Mutating a nanobody against a Nocardia ANTAR domain protein

The nanobody covers a largely helical surface of an ANTAR domain-containing protein from Nocardia. Leucines, a methionine, a histidine and a tyrosine offer places to pack, while neighboring loops offer polar side chains and backbone groups.

Target sequence: MTIYANSRSMTSSVTVEWAWRAARSEPAWRLSWLPHHLTREQARAGMELAELLGRTDSVADNQEQARADALAGALGLTVQAALSVLHQRMYDRHPRD

Starting nanobody: QVQLQESGGGLVQAGGSLRLSCAASGSNASRYGFGWYRQAPGKQRELVAVILRRWTYQADSVKGRFTISRDNAKNTVYLQMDSLRPEDTAVYYCNAAPFGRDGPPYWGQGTQVTVSS

Modelled complex:
């Protein structure tokens, strides 16, 4: 188990990204790396995608690619768009200088 | 842990091509995501391209002209730059990030690319 979730938040042992419940009615959730409200299922998908793209021991086969595509699709994104956002966020946390 | 050596920069006429290389060494270099950034004088550093395993991204400003790739056998990341324009003039930086787990990225020294009209 790498995602730790309750009724108010989701955190991970694999990624620094996180999610939280920001509103009372759906879409009620926010995700640290996207700007809009999400359903709980979408927020979970965003957490899982950030973990998948962050795992260095993953096998890069068709199954992994298909799972990444499905998770990004649940968020209305391509994997490439998600990758650019997550990489920019890593840079913003650790700017050169 | 990870050391990066950039090469391939220089002076080129508009419409020309260059290939930048970022040679990575150190333990577990293959597990990192790699990015190319650029910074022109007086401007903020901007993301140009990213490669992670089988996924690639190129910024809209360079899409169709720049291609990022990786040679796993050589542990080297490339930025193929075609149809160069004067506005591509910048110092180009490679980085390697432990994408997913938070930690400081490793940076190359930067290589100057100058595109003359």
């Amino acid at each position: 188990m790498t995602i730790y979730a309750n009724s108010r938040s989701m955190t991970s042992s694999v990624t620094v990204e996180w999610a939280w419940r920001a509103a009372r009615s759906e879409p009620a959730w926010r995700l640290s790396w996207l700007p809009h409200h999400l359903t709980r299922e979408q927020a979970r998908a965003g957490m899982e995608l950030a973990e998948l793209l962050g795992r260095t021991d993953s096998v890069a086969d068709n199954q992994e690619q298909a799972r990444a595509d499905a998770l990004a699709g649940a968020l209305g994104l391509t994997v490439q768009a998600a990758l650019s956002v997550l990489h920019q966020r890593m840079y913003d946390r650790h700017p050169r200088d | 842990q990870v050391q990066l050596q950039e090469s391939g920069g220089g002076l080129v006429q508009a419409g020309g091509s260059l290939r930048l290389s970022c040679a990575a060494s150190g333990s577990n270099a293959s597990r990192y995501g790699f990015g190319w950034y650029r910074q022109a004088p007086g401007k903020q550093r901007e993301l140009v391209a990213v490669i992670l395993r089988r996924w690639t991204y190129q910024a809209d400003s360079v899409k169709g002209r720049f291609t990022i790739s990786r040679d796993n056998a050589k542990n080297t990341v490339y930025l193929q730059m075609d149809s160069l324009r004067p506005e591509d003039t910048a110092v180009y930086y490679c980085n390697a990030a432990p994408f997913g787990r938070d930690g400081p990225p490793y940076w190359g020294q930067g290589t100057q690319v100058t595109v003359s009209s």

All structures and outcomes here are computed predictions, and none is an experimental measurement. Residues are numbered sequentially along each chain, not by an antibody scheme. Each variant is compared with the parent sequence, the best design up to that point, and its mutations are kept only if it ranks better.

1. Q: Binder Asn95 grazes target His87 and Met90, and binder Ala97 rests on that methionine. What does N95R+A97L do in CDR3? A: It ranks far worse, and no reliable bound arrangement emerges. Both side chains grow, so crowding against the helix is a plausible cause.

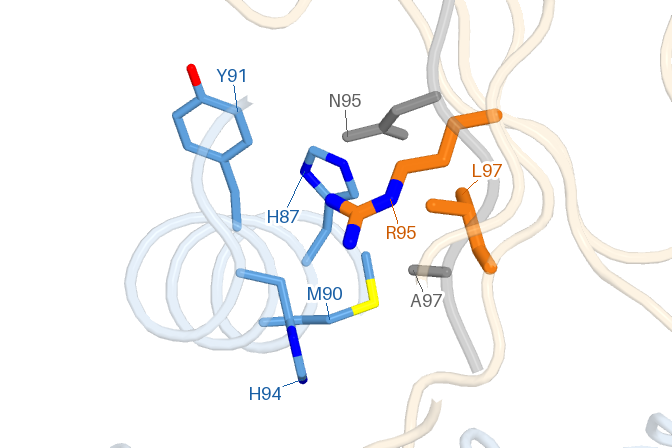
N95R+A97L near target His87, Met90, Tyr91 and His94, with old side chains gray, new ones orange and target residues blue. The close-ups each come from a single predicted structure, whose polar contacts are dashed; the text goes by what most predictions agree on, which may be fewer bonds.

2. Q: Binder Gly100 shares a backbone hydrogen bond with target Val16, and binder Pro104 brushes target His94. How does G100D+P104D fare? A: It is inferior by the score. Asp100 only skims target Val14, Asp104 finds no lasting partner, and binder Gly103 loses its bond to target His94. Two more carboxylates around binder Asp102 may distort the loop.

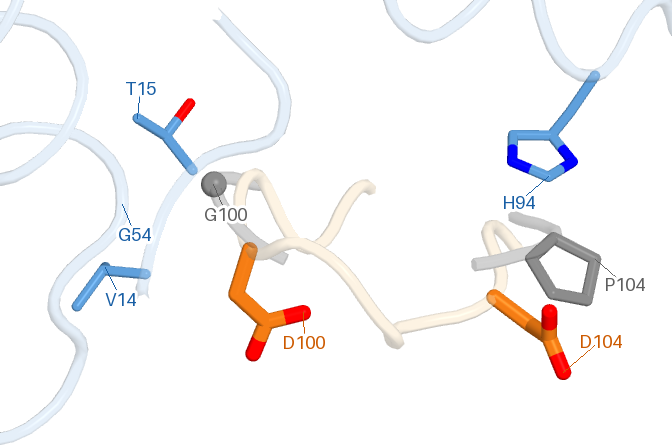
G100D+P104D with target Val14, Thr15, Gly54 and His94.

3. Q: Binder Leu52, in CDR2, lies against target Leu53 and Leu83, while binder Pro104 just reaches target His94. What follows from L52G+P104I? A: The pair is computed to be highly unfavorable, and its docking is uncertain. Glycine probably leaves a hole in the leucine cluster, though Ile104 may contribute.

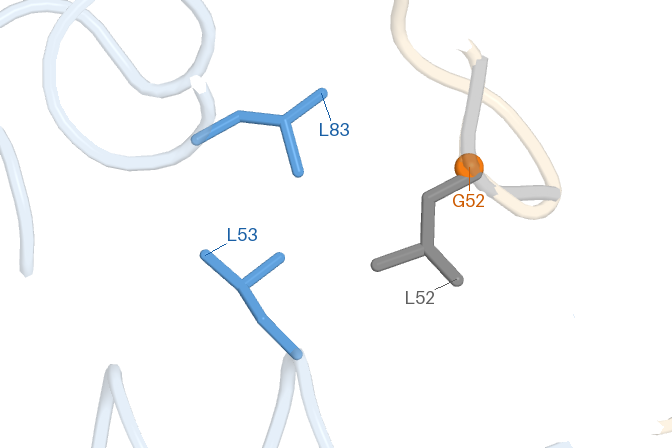
L52G beside target Leu53 and Leu83, with the variant laid onto the parent's pose.

4. Q: Binder Phe99 sits among target Leu53, Leu83, Leu86 and His87, and binder Gly100 bonds to the backbone of target Val16. What about F99Y+G100S? A: It ranks better and becomes the parent sequence. Tyr99 retains the packing and hydrogen-bonds to target His87, which also gains a bond from binder Asn95 and loses one from binder Tyr37. Ser100 trades the backbone bond for contact with target Gly54. A ring bearing a hydroxyl seems suited to this partly polar patch, but either mutation could supply the gain.

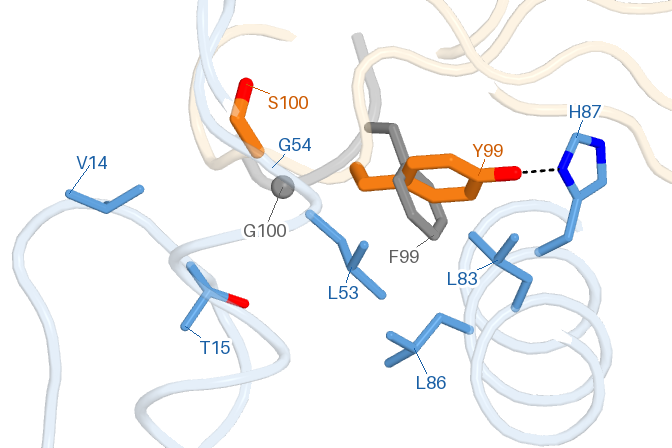
F99Y+G100S with target Leu53, Gly54, Leu83, Leu86 and His87.

5. Q: Binder Pro98 lightly contacts target Leu53 and Gly54, and binder Pro104 now leans on target His94. Where does P98R+P104E rank? A: It is superior by the score, and both mutations are carried forward. Arg98 lies against target Thr56, while Glu104 has no consistent partner. Binder Tyr37 gains a hydrogen bond to target Gln88, and binder Val50 meets target Leu83. Removing two prolines may let CDR3 settle differently.

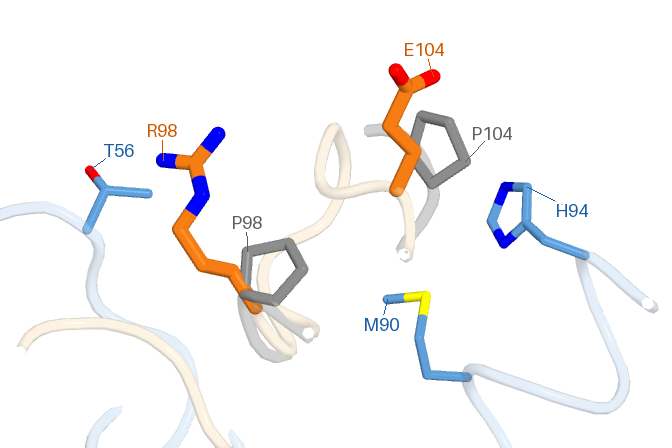
P98R+P104E with target Thr56, Met90 and His94.

6. Q: Binder Thr56 grazes target Gln80, and binder Arg101 hydrogen-bonds to the target backbone at Ser12, Val14 and Thr15. What is the effect of T56S+R101L? A: It is expected to reduce affinity. Ser56 behaves like the threonine. Leu101 lies along target Ser13 to Val16 and keeps the main-chain bond to Val14, but loses the other two. Nonpolar packing apparently cannot replace arginine's hydrogen bond donors.

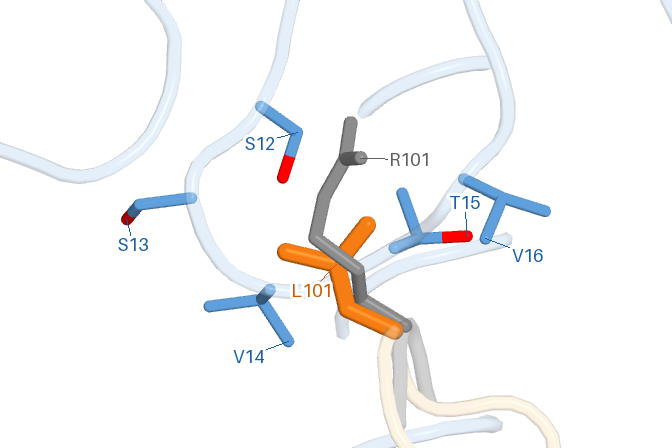
R101L along target Ser12 to Val16.

7. Q: Binder Gly35, in CDR1, just reaches target His87. Binder Arg53, in CDR2, bonds to target Ser58, touches Ala60 and forms a salt bridge with Glu64. How does G35K+R53H compare? A: It ranks much worse, with no dependable placement on the target. Histidine is probably too short and too seldom charged for the salt bridge, and lysine may not fit where glycine does.

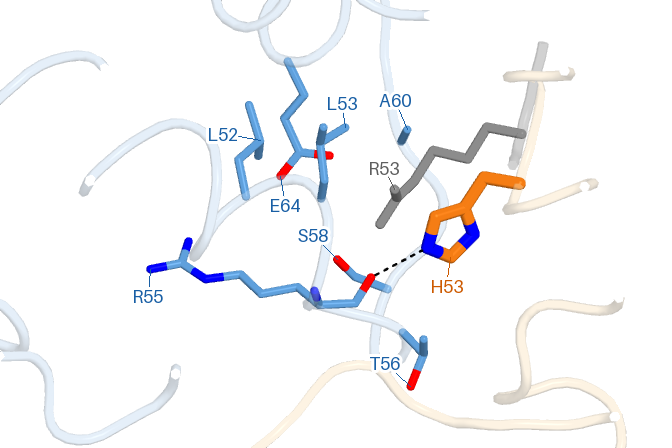
R53H with target Arg55, Ser58, Ala60 and Glu64.

8. Q: Binder Tyr99 contacts target Leu83, Leu86 and His87, while binder Ser100 now only skims target Val14, Gly54, Thr56 and Met90. What does Y99D+S100Q bring? A: The variant is far inferior by the score. Asp99 forms a salt bridge with target Arg55, and Gln100 bonds to target Thr15 and Gly54. These polar links seem a poor exchange for an aromatic ring against the helix.

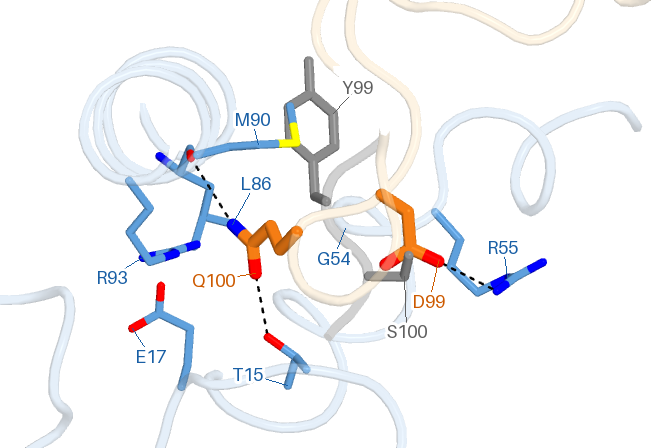
Y99D+S100Q with target Thr15, Gly54, Arg55 and Leu86.

9. Q: Binder Tyr99 hydrogen-bonds to target His87, and binder Arg101 holds the target loop from Ser12 to Val16. What happens with Y99N+R101M? A: A large drop in affinity is predicted. Asn99 merely brushes target Gly54 and Thr56, and Met101 leaves the loop for faint contacts elsewhere. Releasing two anchors together is the likely reason.

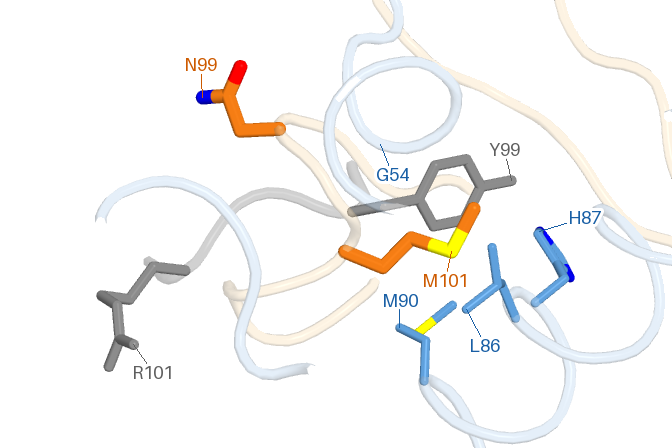
Y99N+R101M near target Gly54, Leu86, His87 and Met90, with the parent laid onto the variant's pose.

10. Q: Binder Gly35 and Thr56 make only glancing contact with target His87 and Gln80, respectively. How does G35D+T56L turn out? A: It is computed to be strongly unfavorable, and the complex cannot be modelled with confidence. The old contacts explain little, although position 35 may lack room for a charged side chain.

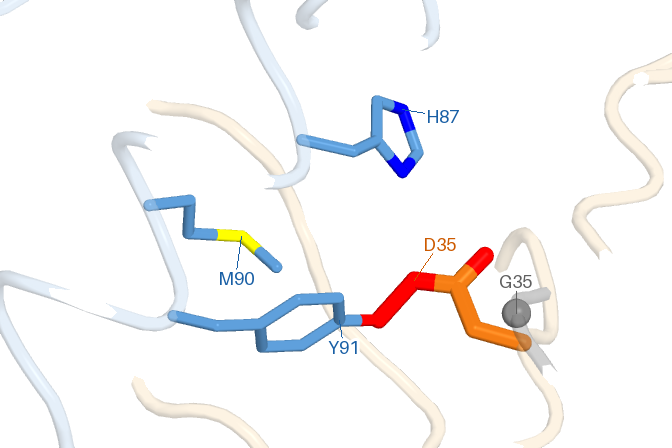
G35D with target His87, Met90 and Tyr91.

11. Q: Binder Thr56 lies near target Gln80, and binder Tyr99 rests on target Leu83, Leu86 and His87. What comes of T56P+Y99H? A: This variant ranks far worse and has no trustworthy pose. Proline could disturb the CDR2 backbone, while the smaller, more polar histidine ring could cover the leucines poorly.

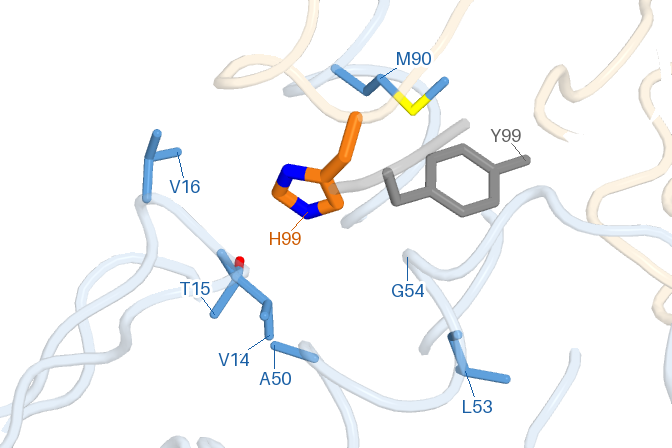
Y99H with target Val14, Leu53, Gly54 and Met90.

12. Q: Binder Trp55, in CDR2, spans target Leu53, Gln65, Ala68, Val79 and Gln80, and binder Gly35 borders target His87. What is predicted for G35H+W55H? A: Affinity is expected to fall sharply, and no convincing complex appears. Histidine presumably cannot fill the space that tryptophan occupies, but added bulk at position 35 is again a suspect.

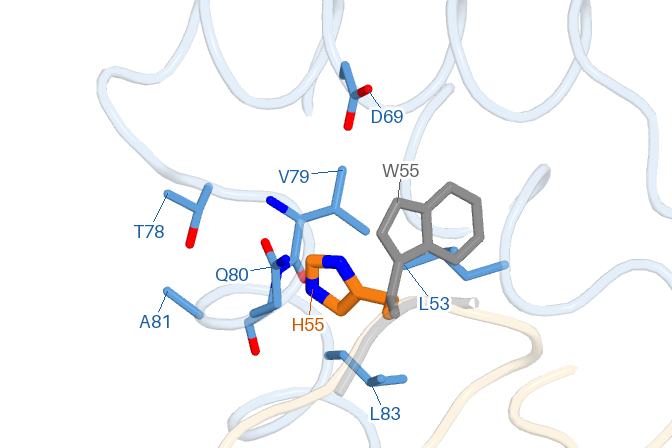
W55H near target Leu53, Val79, Gln80 and Leu83, with the variant laid onto the parent's pose.

13. Q: Binder Arg53 pairs with target Glu64, and binder Tyr99 both packs against and bonds to target His87. How does R53N+Y99L perform? A: By the score, it is greatly inferior. Asn53 bonds to the backbone of target Thr56 and touches Val59, while Leu99 contacts target Leu53, Leu86, His87 and Met90. Hydrophobic packing persists, so the lost salt bridge, ring or hydroxyl may account for the decline.

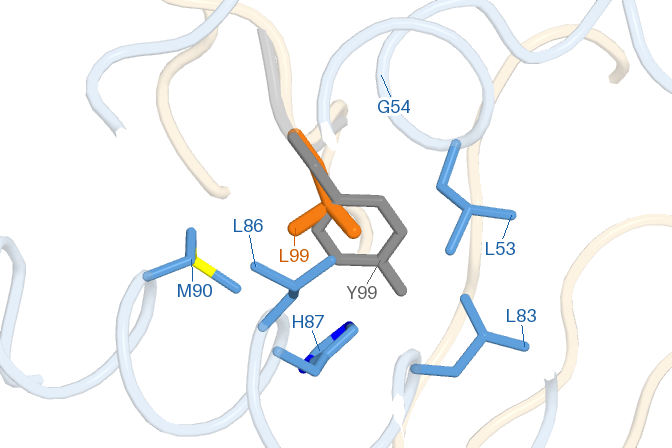
Y99L among target Leu53, Leu83, Leu86, His87 and Met90.

14. Q: Binder Val50 sits against target Leu83 and His87, and binder Gly103 skims target Met90 and His94. What does V50H+G103Q do? A: It ranks much worse, leaving the binding geometry unresolved. Larger polar side chains may hold the nanobody off the helix, though the two effects cannot be separated.

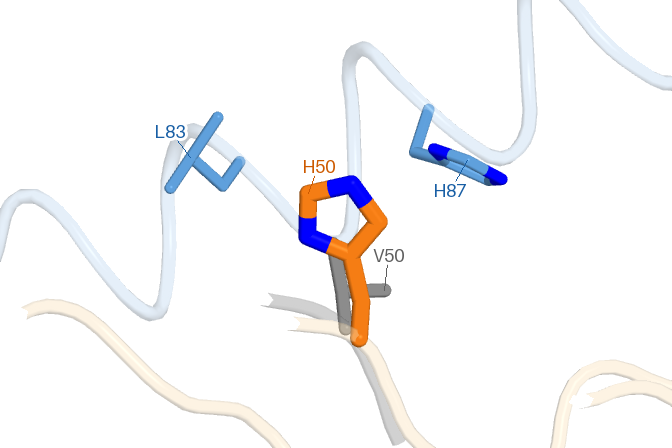
V50H beside target Leu83 and His87.

15. Q: Binder Tyr57 lies on target Gln80 and Ser84, and binder Arg101 bonds to target Ser12, Val14 and Thr15. Where does Y57F+R101K land? A: It ranks about the same, so the parent sequence stays. Phe57 preserves the packing, and Lys101 keeps the bonds to target Ser12 and Val14. The hydroxyl at 57 looks dispensable, and another long, positive donor appears adequate at 101.

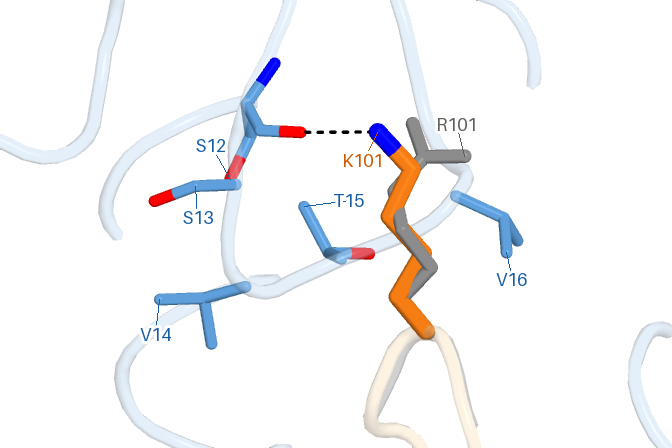
R101K along target Ser12 to Val16.

16. Q: Binder Leu52 touches target Leu53 and Leu83, and binder Arg101 runs along target Ser12 to Val16. What about L52I+R101N? A: The combination is computed to be very unfavorable. Ile52 keeps target Leu83 but exchanges Leu53 for Thr56, and Asn101 bonds only to the backbone of target Ser13. Asparagine is probably too short to span the loop, and isoleucine's branching may also fit less well.

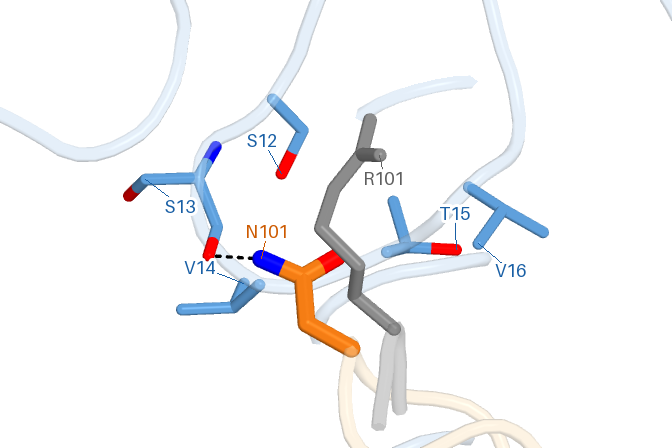
R101N along target Ser12 to Val16.

17. Q: Binder Phe34, in CDR1, grazes target His87, and binder Pro105 rests on target Met90 and His94. How does F34M+P105E fare? A: It is expected to enhance affinity, and both mutations are kept. Met34 remains peripheral, and Glu105 retains target Met90. Binder Tyr99 gains contact with target Gly54, while binder Arg31 and Tyr37 each lose a hydrogen bond. These contacts do not clearly explain the improvement.

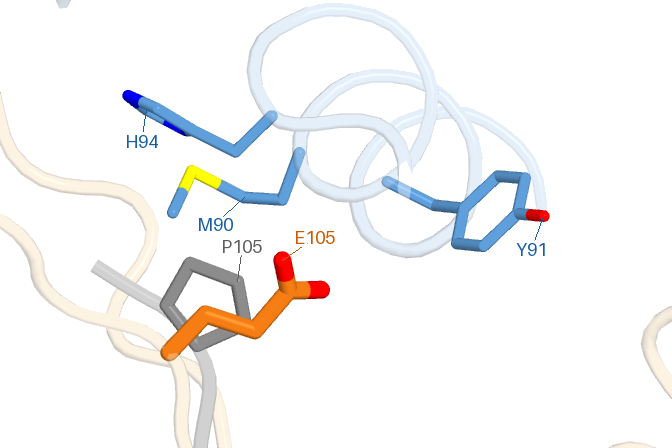
P105E with target Met90, Tyr91 and His94.

The best design overall carries F34M+P98R+F99Y+G100S+P104E+P105E. It ranks far better than the starting nanobody, and its interface is predicted with confidence.

Final sequence: QVQLQESGGGLVQAGGSLRLSCAASGSNASRYGMGWYRQAPGKQRELVAVILRRWTYQADSVKGRFTISRDNAKNTVYLQMDSLRPEDTAVYYCNAARYSRDGEEYWGQGTQVTVSS

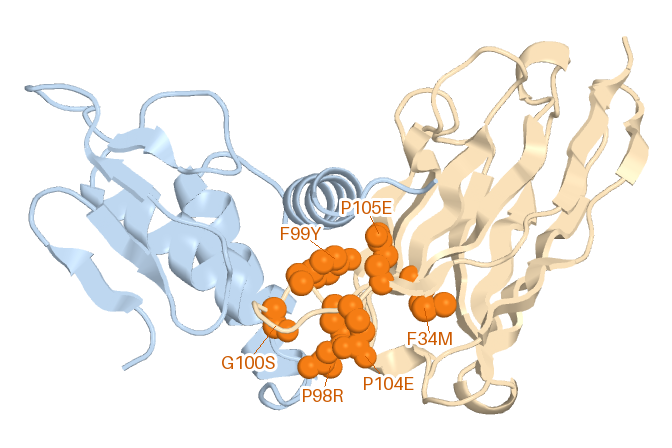
The whole final complex, with the target pale blue, the binder pale orange and side chains that differ from the start as orange spheres.

What does this target want from a binder? The predictions favor a large aromatic residue at binder position 99, with tyrosine covering target Leu83, Leu86 and Met90 and bonding to His87. At binder position 101 they favor arginine or lysine, which can reach the backbone of the target loop around Ser12. In CDR2, they favor keeping hydrophobic Val50, Leu52 and Trp55 over the patch around target Leu53 and Leu83, an aromatic ring at 57, and Arg53 opposite target Glu64. The binder's framework residues Tyr37, Arg45 and Trp107 also surround target Tyr91, but no variant tests them.

The predictions argue against giving binder Gly35 a bulky or charged side chain, enlarging Val50, Asn95 or Ala97, or putting much smaller residues at 52, 53, 55, 99 or 101, even when new polar contacts appear. The binder's prolines at 98, 104 and 105 can give way to charged residues. Because every variant changes two positions, each single-residue preference remains an inference.